The starting design is a 123-residue nanobody (VHH) modelled against a bacterial ACB domain-containing protein, with its three CDRs and a little framework resting on a patch of helices and loops.

Target sequence: MSDLQARFDQAQIDVKGLSERPANMTLLRLYALYKQGAEGDAHGDKPGFTDIVGRYKFEAWEGLKGTLQDEAKQKYIDLVEELKSGATT

Starting nanobody: EVQLLESGGGEVQPGGSLRLSCAASGFTLSDYPMSWYRQAPGKQREWVSAIMDSGSIDYAESVKGRFTISRDNAKNTLYLQMSSLRAEDTAVYYCAKVTLEESLETGEDHFYWGQGTLVTVKP

This is the structural model for those sequences.
């Protein structure tokens, strides 16, 4: 776990250093994978209609229900590496 | 170019009804969450209602049961049907389109605002 966790932590730093801003849907996917990896399946109260961006983020996280935490961490790392290399936006 | 044009405001007796319209251009209204806000003189702008792109709807407690948000996708128009109007409903009413790019960047909702339409409920 320490190797995967260390890579997951490093990816969180790397994503802040990207030269180009990821597309909106990619930002939502990064958020969702981070939350699934860090906390597992979505829990807590869904944000209301006065927090629209929070609601979008929560729904993206909900969409990953059932993904194992380690699987989500690996997918997050993979996505950040694709963004660093320019293979995706 | 995004444009939002509110209309339908005016003076009304207590207990009366008005329908506000927000004609949208430059984007497809049903692809975005849309909100109504209002601002009474000397007060902060407050949320009234929203309709999500999915069609899910909610209202502020102060207007629930009296106001109905809807949209007509063929006309690219958002509506607010107001009934049982009270003095505290007097305000300028704004429709608002979320700007998702800016909202994601900052972590807070950002909106493109219409010009507003004045609703006055007479004493």
């Amino acid at each position: 776990m320490s190797d995967l966790q260390a890579r997951f932590d490093q990816a969180q730093i790397d994503v802040k250093g990207l030269s180009e801003r990821p597309a909106n849907m990619t930002l939502l996917r990064l958020y969702a994978l981070y939350k699934q990896g860090a906390e597992g399946d979505a829990h807590g109260d869904k944000p209301g209609f006065t927090d629209i961006v929070g609601r979008y983020k929560f729904e993206a996280w909900e969409g990953l229900k059932g993904t194992l935490q380690d699987e989500a961490k690996q997918k997050y790392i993979d996505l950040v590496e694709e963004l660093k290399s320019g293979a995706t936006t | 170019e995004v444009q939002l044009l509110e209309s339908g405001g005016g003076e009304v007796q207590p207990g009366g009804s008005l329908r506000l319209s927000c004609a949208a251009s430059g984007f497809t209204l049903s692809d975005y969450p849309m909100s109504w806000y209002r601002q009474a003189p000397g007060k902060q702008r407050e949320w009234v209602s929203a309709i999500m792109d999915s069609g899910s709807i909610d209202y502020a407690e102060s207007v629930k049961g009296r106001f109905t948000i809807s949209r007509d996708n063929a006309k690219n128009t958002l509506y607010l049907q107001m009934s049982s109007l009270r003095a505290e409903d007097t305000a300028v009413y704004y429709c608002a389109k979320v700007t998702l790019e800016e909202s994601l960047e900052t972590g807070e909702d950002h909106f493109y605002w219409g010009q507003g339409t004045l609703v006055t409920v007479k004493p």

All structures and binding effects here are computed, and none comes from experiment. Numbering runs sequentially along each chain and follows no antibody scheme.

The target's Phe49 lies against the binder's framework Trp47 and CDR2 residues Ala50, Met52, Ser56 and Asp58. Target Ile52 meets the binder's Pro33, Val98 and Phe111, while target Tyr56 touches Pro33, Met52 and Leu100 and hydrogen-bonds with Asp53. In CDR3, Glu101 pairs with target Arg21, Leu104 covers a helical surface, and Asp109 hydrogen-bonds to the target backbone.

Each mutant is compared with the reference, meaning the best design so far.

## Mutant 1: E105D

After E105D, the binder is predicted to gain affinity over the starting design. In CDR3, Glu105 only grazes target Arg21, whereas Asp105 forms a salt bridge with it, and binder Glu101 now also lies against that arginine. The charge is unchanged, so the shorter side chain probably places it better. This mutant becomes the reference.

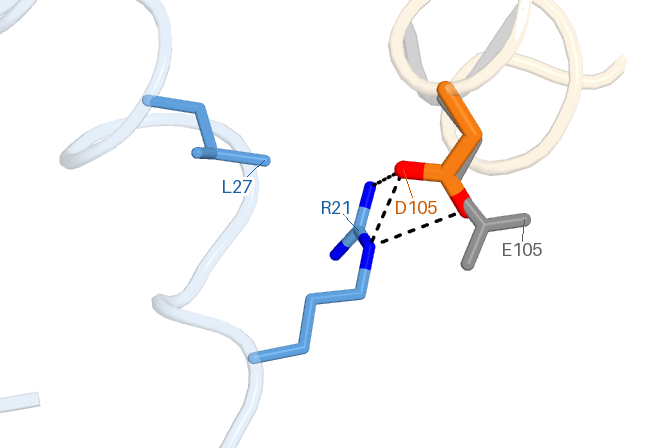
E105D beside target Arg21 and Leu27, with the old side chain gray, the new one orange and target residues blue. The close-ups each come from a single predicted structure, whose polar contacts are dashed; the text follows the consensus of the predictions, so the two can differ.

## Mutant 2: D53F+L104I

With D53F+L104I, the modelled association deteriorates sharply. In the reference, CDR2 Asp53 only brushes target Tyr56, while Leu104 rests on target Asn24, Leu28 and Val53. The mutant cannot be placed reliably. A bulky ring at 53 or altered branching at 104 could spoil the fit, but the two effects cannot be separated.

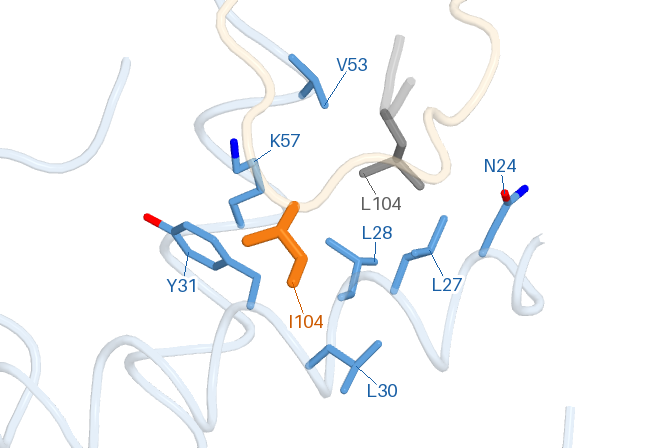
L104I laid onto the reference pose, near target Asn24, Leu27, Leu28 and Val53.

## Mutant 3: D109I

Introduced into CDR3, D109I is a major setback for predicted binding. Asp109 hydrogen-bonds to the backbone of target Ile52 and Val53, despite the like charge of target Asp51 nearby. An isoleucine side chain cannot make those bonds, which may be why no dependable complex emerges.

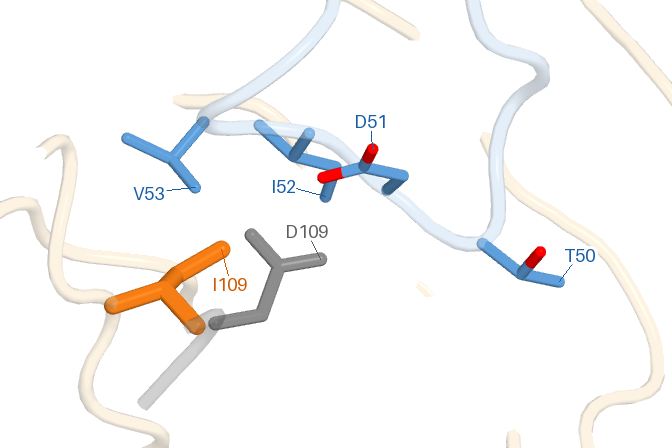
D109I overlaid on the reference pose beside target Thr50, Asp51, Ile52 and Val53.

## Mutant 4: P33S+S56E

After P33S+S56E, the binder is expected to show higher affinity than the reference. In CDR1, Ser33 keeps proline's contact with target Ile52 and replaces packing against target Tyr56 with hydrogen bonding. In CDR2, Glu56 still touches target Phe49 and adds salt bridges to target Lys46 and Arg55, although it approaches the target's Glu59. Either set of polar contacts could explain the gain, and both swaps are carried forward.

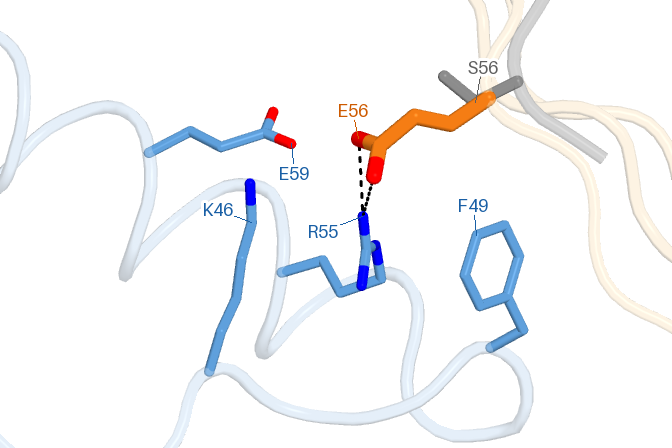
S56E among target Lys46, Phe49, Arg55 and Glu59.

## Mutant 5: D58Y

With D58Y, the computed association becomes much weaker. Asp58 is one of the CDR2 residues around target Phe49, and the tyrosine version has no trustworthy placement. A large ring may overcrowd a site that is already well filled.

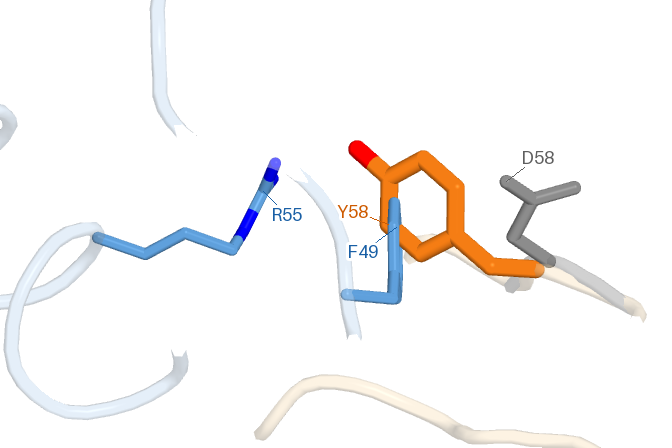
D58Y superimposed on the reference pose, with target Phe49 and Arg55.

## Mutant 6: E108D

In this binder, E108D is a large predicted setback. Glu108 in CDR3 makes only glancing contact with target Val53, yet shortening it leaves the binding mode uncertain. The contacts do not explain this result.

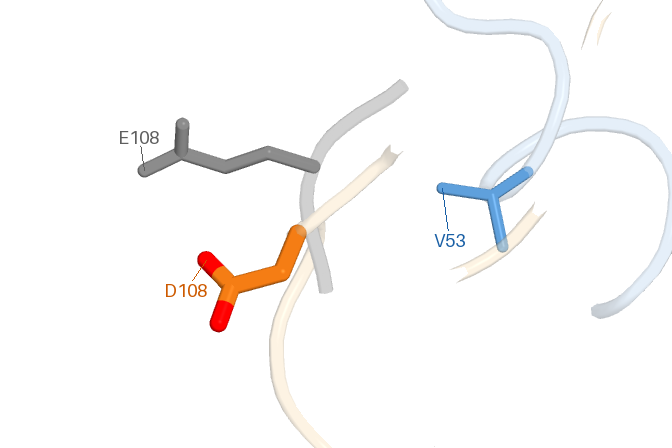
E108D laid onto the reference pose near target Val53.

## Mutant 7: D31R+L104D

After D31R+L104D, predicted affinity falls far below that of the reference, and the model settles on no clear complex. Asp31 in CDR1 hardly reaches target Tyr56, whereas Leu104 covers target Asn24, Leu28 and Val53. Putting a carboxylate on that largely nonpolar patch is a plausible cost, though the binder's new Arg31 may contribute.

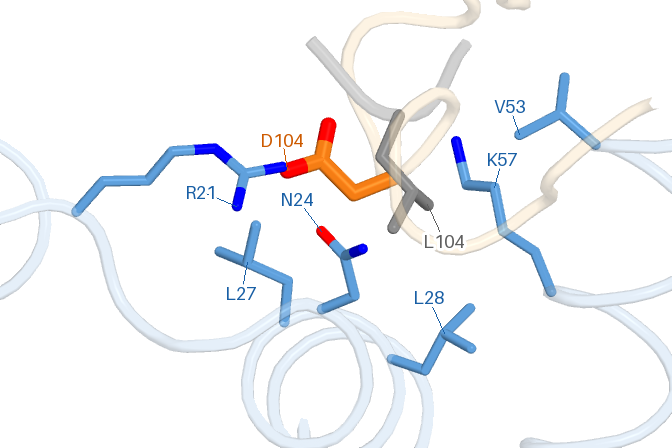
L104D overlaid on the reference pose, facing target Asn24, Leu27, Leu28 and Val53.

## Mutant 8: S33Y+M52I

With S33Y+M52I, association is predicted to worsen greatly. Binder Ser33 hydrogen-bonds with target Tyr56, and the flexible Met52 of CDR2 spans target Phe49, Ile52 and Arg55. The mutant's own contacts cannot be assigned reliably. Tyrosine may be too large for its place, or isoleucine may lack methionine's reach.

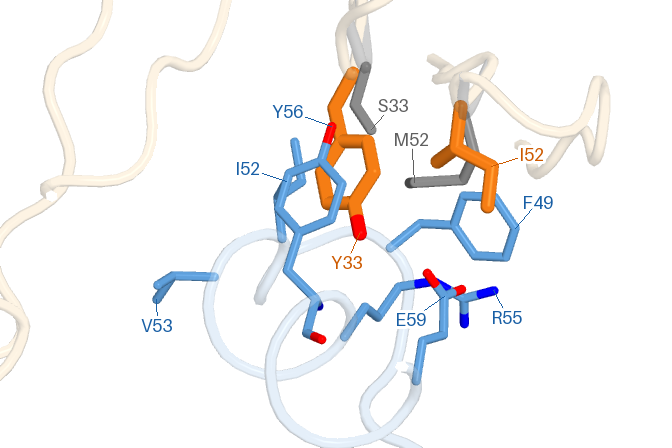
S33Y+M52I set onto the reference pose, around target Phe49, Ile52, Arg55 and Tyr56.

## Mutant 9: V98F+T99D

Introduced into CDR3, V98F+T99D is an improvement for predicted binding. Val98 touches only target Ile52, while Phe98 also reaches target Val53 and Tyr56. Neither residue at binder position 99 has a lasting target contact. Elsewhere, Asp53 gains a hydrogen bond to target Tyr56 and Leu104 reaches target Leu27, while Asp105 loses packing against target Arg21.

Wider nonpolar coverage by the ring is a reasonable explanation, but an indirect effect of Asp99 on the loop cannot be excluded. Both swaps join the reference.

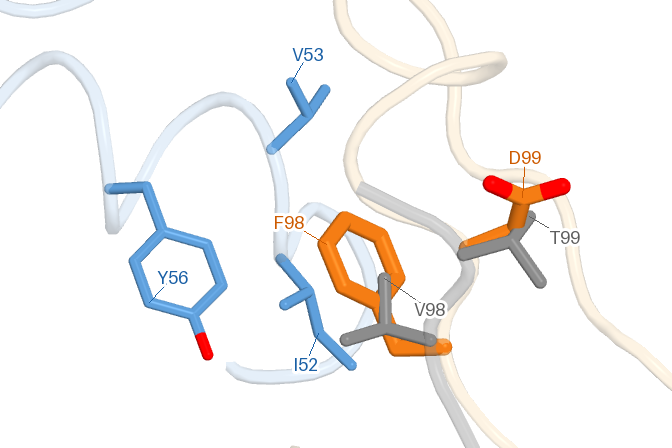
V98F+T99D with target Ile52, Val53 and Tyr56.

## Mutant 10: S33P+E101S

After S33P+E101S, the binder shows a large loss in computed affinity. Pro33 lies against target Ile52 and Tyr56 but gives up serine's hydrogen bond to the tyrosine. Glu101 has packing and a backbone hydrogen bond with target Arg21, whereas Ser101 merely skims target Arg21 and Asn24. Binder Leu104 also loses target Val53. Both swaps remove polar contacts, so either may be responsible.

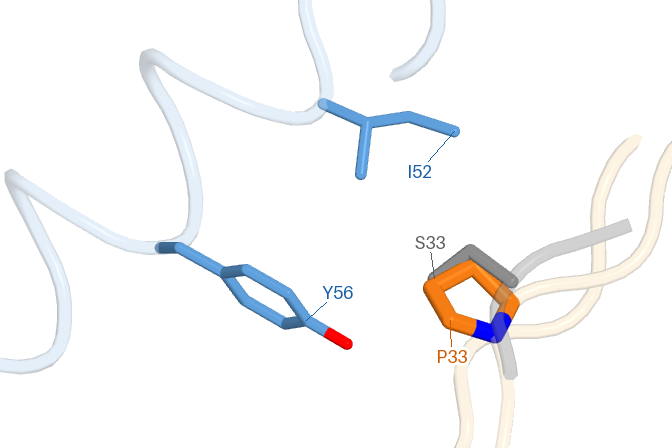
S33P next to target Ile52 and Tyr56.

## Mutant 11: D109E

With D109E, the predicted association deteriorates severely. Glu109 keeps aspartate's contacts, including the hydrogen bonds to the target backbone, but the rest of CDR3 fits differently. Glu101 shifts its packing from target Arg21 to Asn24, Ser103 loses target Val53, and Leu104 loses target Leu27. The extra methylene seems to preserve the local bonds at the expense of the surrounding loop.

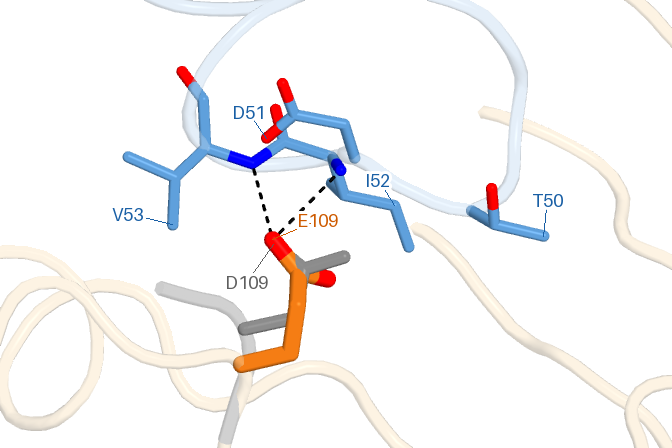
D109E beside target Thr50, Asp51, Ile52 and Val53.

## Mutant 12: S103F+D109A

In this binder, S103F+D109A is a severe setback for modelled binding, with no convincing bound arrangement. Alanine removes the carboxylate that engages the backbone of target Ile52 and Val53, and phenylalanine puts a ring where a small serine meets target Val53. Either could disturb CDR3.

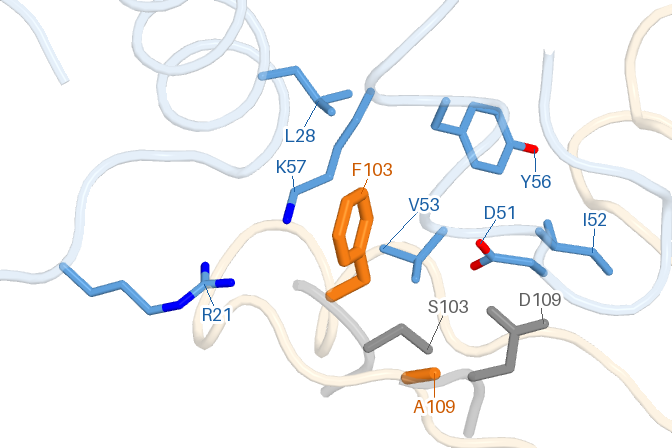
S103F+D109A laid onto the reference pose, near target Leu28, Asp51, Ile52 and Val53.

## Mutant 13: S103Y+L104R

After S103Y+L104R, affinity is expected to drop steeply, and the binder's position becomes uncertain. In the reference, Ser103 touches target Val53, and Leu104 sits among target Asn24, Leu27, Leu28 and Val53. The pair adds both bulk and charge where a close nonpolar fit is probably needed.

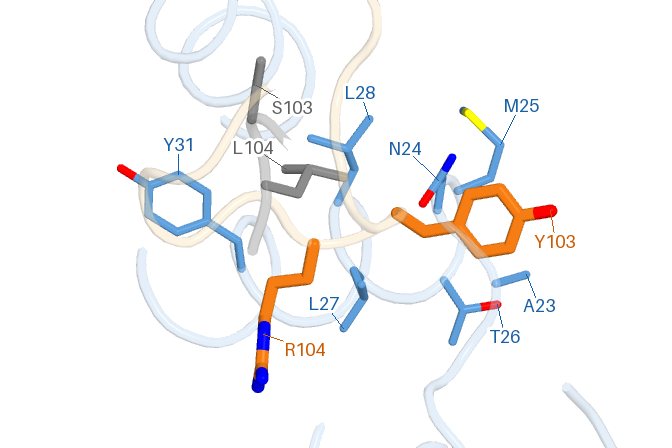
S103Y+L104R superimposed on the reference pose, along target Asn24, Leu27, Leu28 and Tyr31.

## Mutant 14: A50T+D109Q

With A50T+D109Q, the computed association is far poorer. In CDR2, the new threonine keeps alanine's contact with target Phe49 and adds target Ile52. Gln109 removes the like-charge pairing with target Asp51 and hydrogen-bonds to the backbone of target Thr50, Ile52 and Val53, though it no longer packs against Ile52. These contacts look mostly favorable and do not account for the loss.

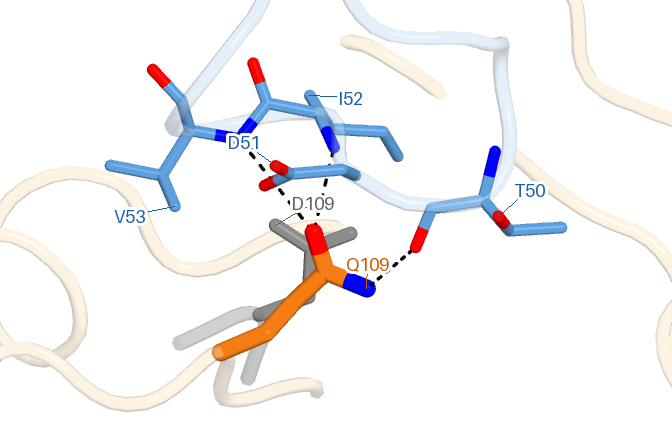
D109Q in the double mutant, with target Thr50, Asp51, Ile52 and Val53.

## Mutant 15: D109Q

Introduced alone, D109Q is a large setback for predicted binding. Gln109 bonds to the backbone of target Thr50 and Ile52, where aspartate engages Ile52 and Val53. Binder Asp53 loses packing with target Tyr56, as does Leu104 with target Val53, while Asp105 gains it with target Arg21.

The previous loss therefore need not involve A50T. Since isoleucine, glutamate and glutamine each fare badly here, position 109 seems to need aspartate's combination of short reach and hydrogen-bond acceptors.

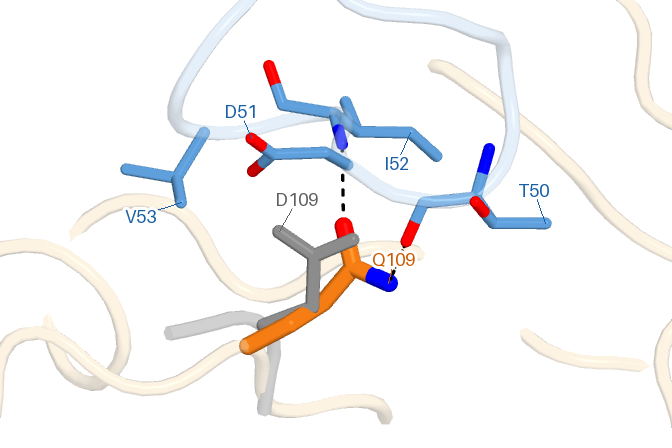
D109Q alone, with target Thr50, Asp51, Ile52 and Val53.

## Mutant 16: E101D

After E101D, the binder is predicted to lose much of its affinity. Glu101 lies along target Arg21 and shares a backbone hydrogen bond with it, while the aspartate version yields no reliable complex. The longer side chain may be needed for that packing. Notice that the same shortening is favored at binder position 105, beside the same arginine.

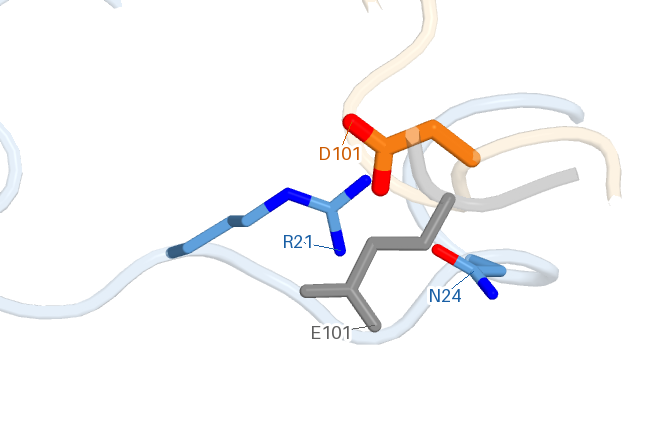
E101D overlaid on the reference pose near target Arg21 and Asn24.

## Mutant 17: D58P+F98K

With D58P+F98K, the modelled association weakens drastically, and no clear binding mode remains. Lysine puts a charge where Phe98 covers target Ile52, Val53 and Tyr56. Proline may distort the binder's backbone where Asp58 meets target Phe49. Their separate costs are unknown.

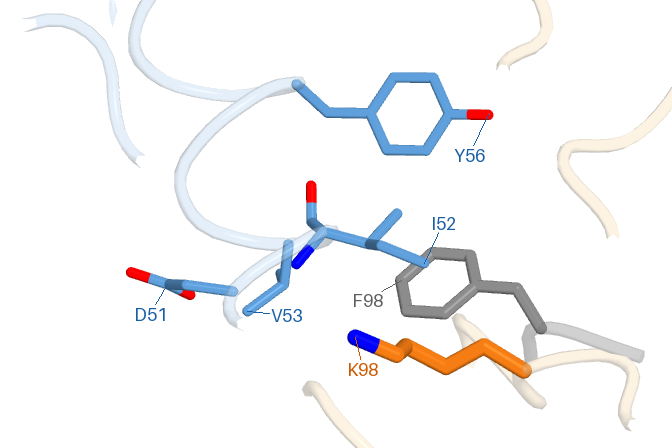
F98K set onto the reference pose, with target Asp51, Ile52, Val53 and Tyr56.

## Mutant 18: S103V

Introduced into CDR3, S103V is a major setback for computed binding. Ser103 rests against target Val53, so a nonpolar replacement might seem suitable, yet the mutant cannot be positioned with confidence. The branched side chain may crowd the site, or the loop may depend on serine for its shape. Both readings also fit the paired mutants with phenylalanine or tyrosine here.

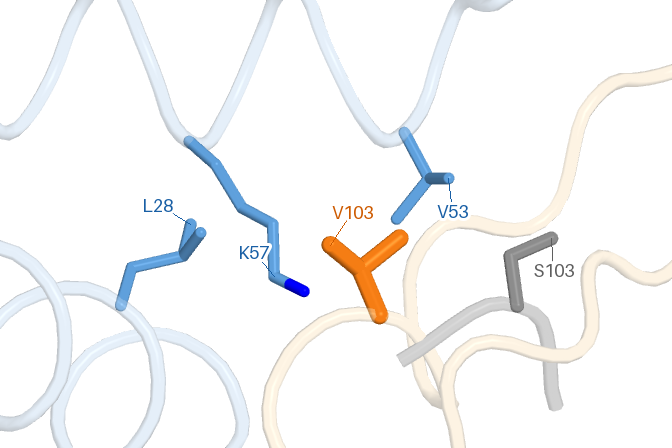
S103V laid onto the reference pose, near target Leu28, Val53 and Lys57.

## The resulting design

The best design overall is mutant 9, which carries P33S+S56E+V98F+T99D+E105D. It is predicted to bind far better than the start, and its interface is modelled with confidence.

Final sequence: EVQLLESGGGEVQPGGSLRLSCAASGFTLSDYSMSWYRQAPGKQREWVSAIMDSGEIDYAESVKGRFTISRDNAKNTLYLQMSSLRAEDTAVYYCAKFDLEESLDTGEDHFYWGQGTLVTVKP

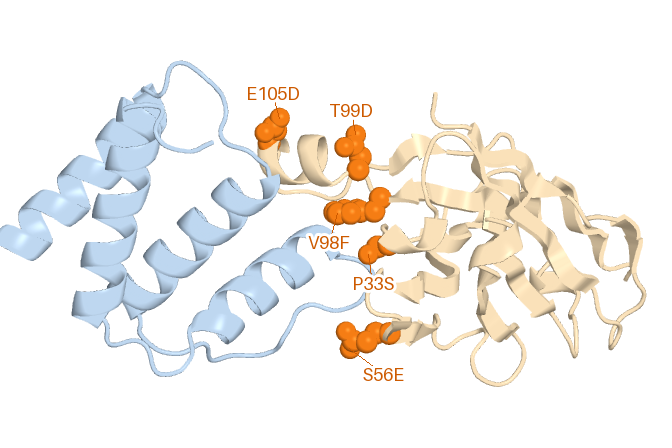
The whole final complex, with the target pale blue, the binder pale orange and side chains that differ from the start as orange spheres.

## What this target wants

The predictions favor a binder that covers the target's Phe49, Ile52, Val53 and Tyr56. Binder Trp47, Ala50, Met52 and Asp58 surround the phenylalanine, while Phe98, Leu100 and Phe111 supply nonpolar surface for the rest. Leu104 extends that coverage to target Leu27 and Leu28.

Around this core, they favor polar side chains of particular lengths. Single swaps support Asp109 for the backbone of target Ile52 and Val53, Glu101 and Asp105 for target Arg21, and a small serine at binder position 103. Ser33, which hydrogen-bonds to target Tyr56, and Glu56, which pairs with target Arg55, are favored as a pair, as are Phe98 and Asp99.

On the binder, the predictions argue against replacing Asp109, even to relieve a like charge, against adding bulk at 58 or 103, and against shortening Glu101 or Glu108. Paired swaps also suggest avoiding charge at 98 and 104 and a large ring at 33. Throughout CDR3, keeping the charge is not enough, because a single methylene can change predicted binding greatly.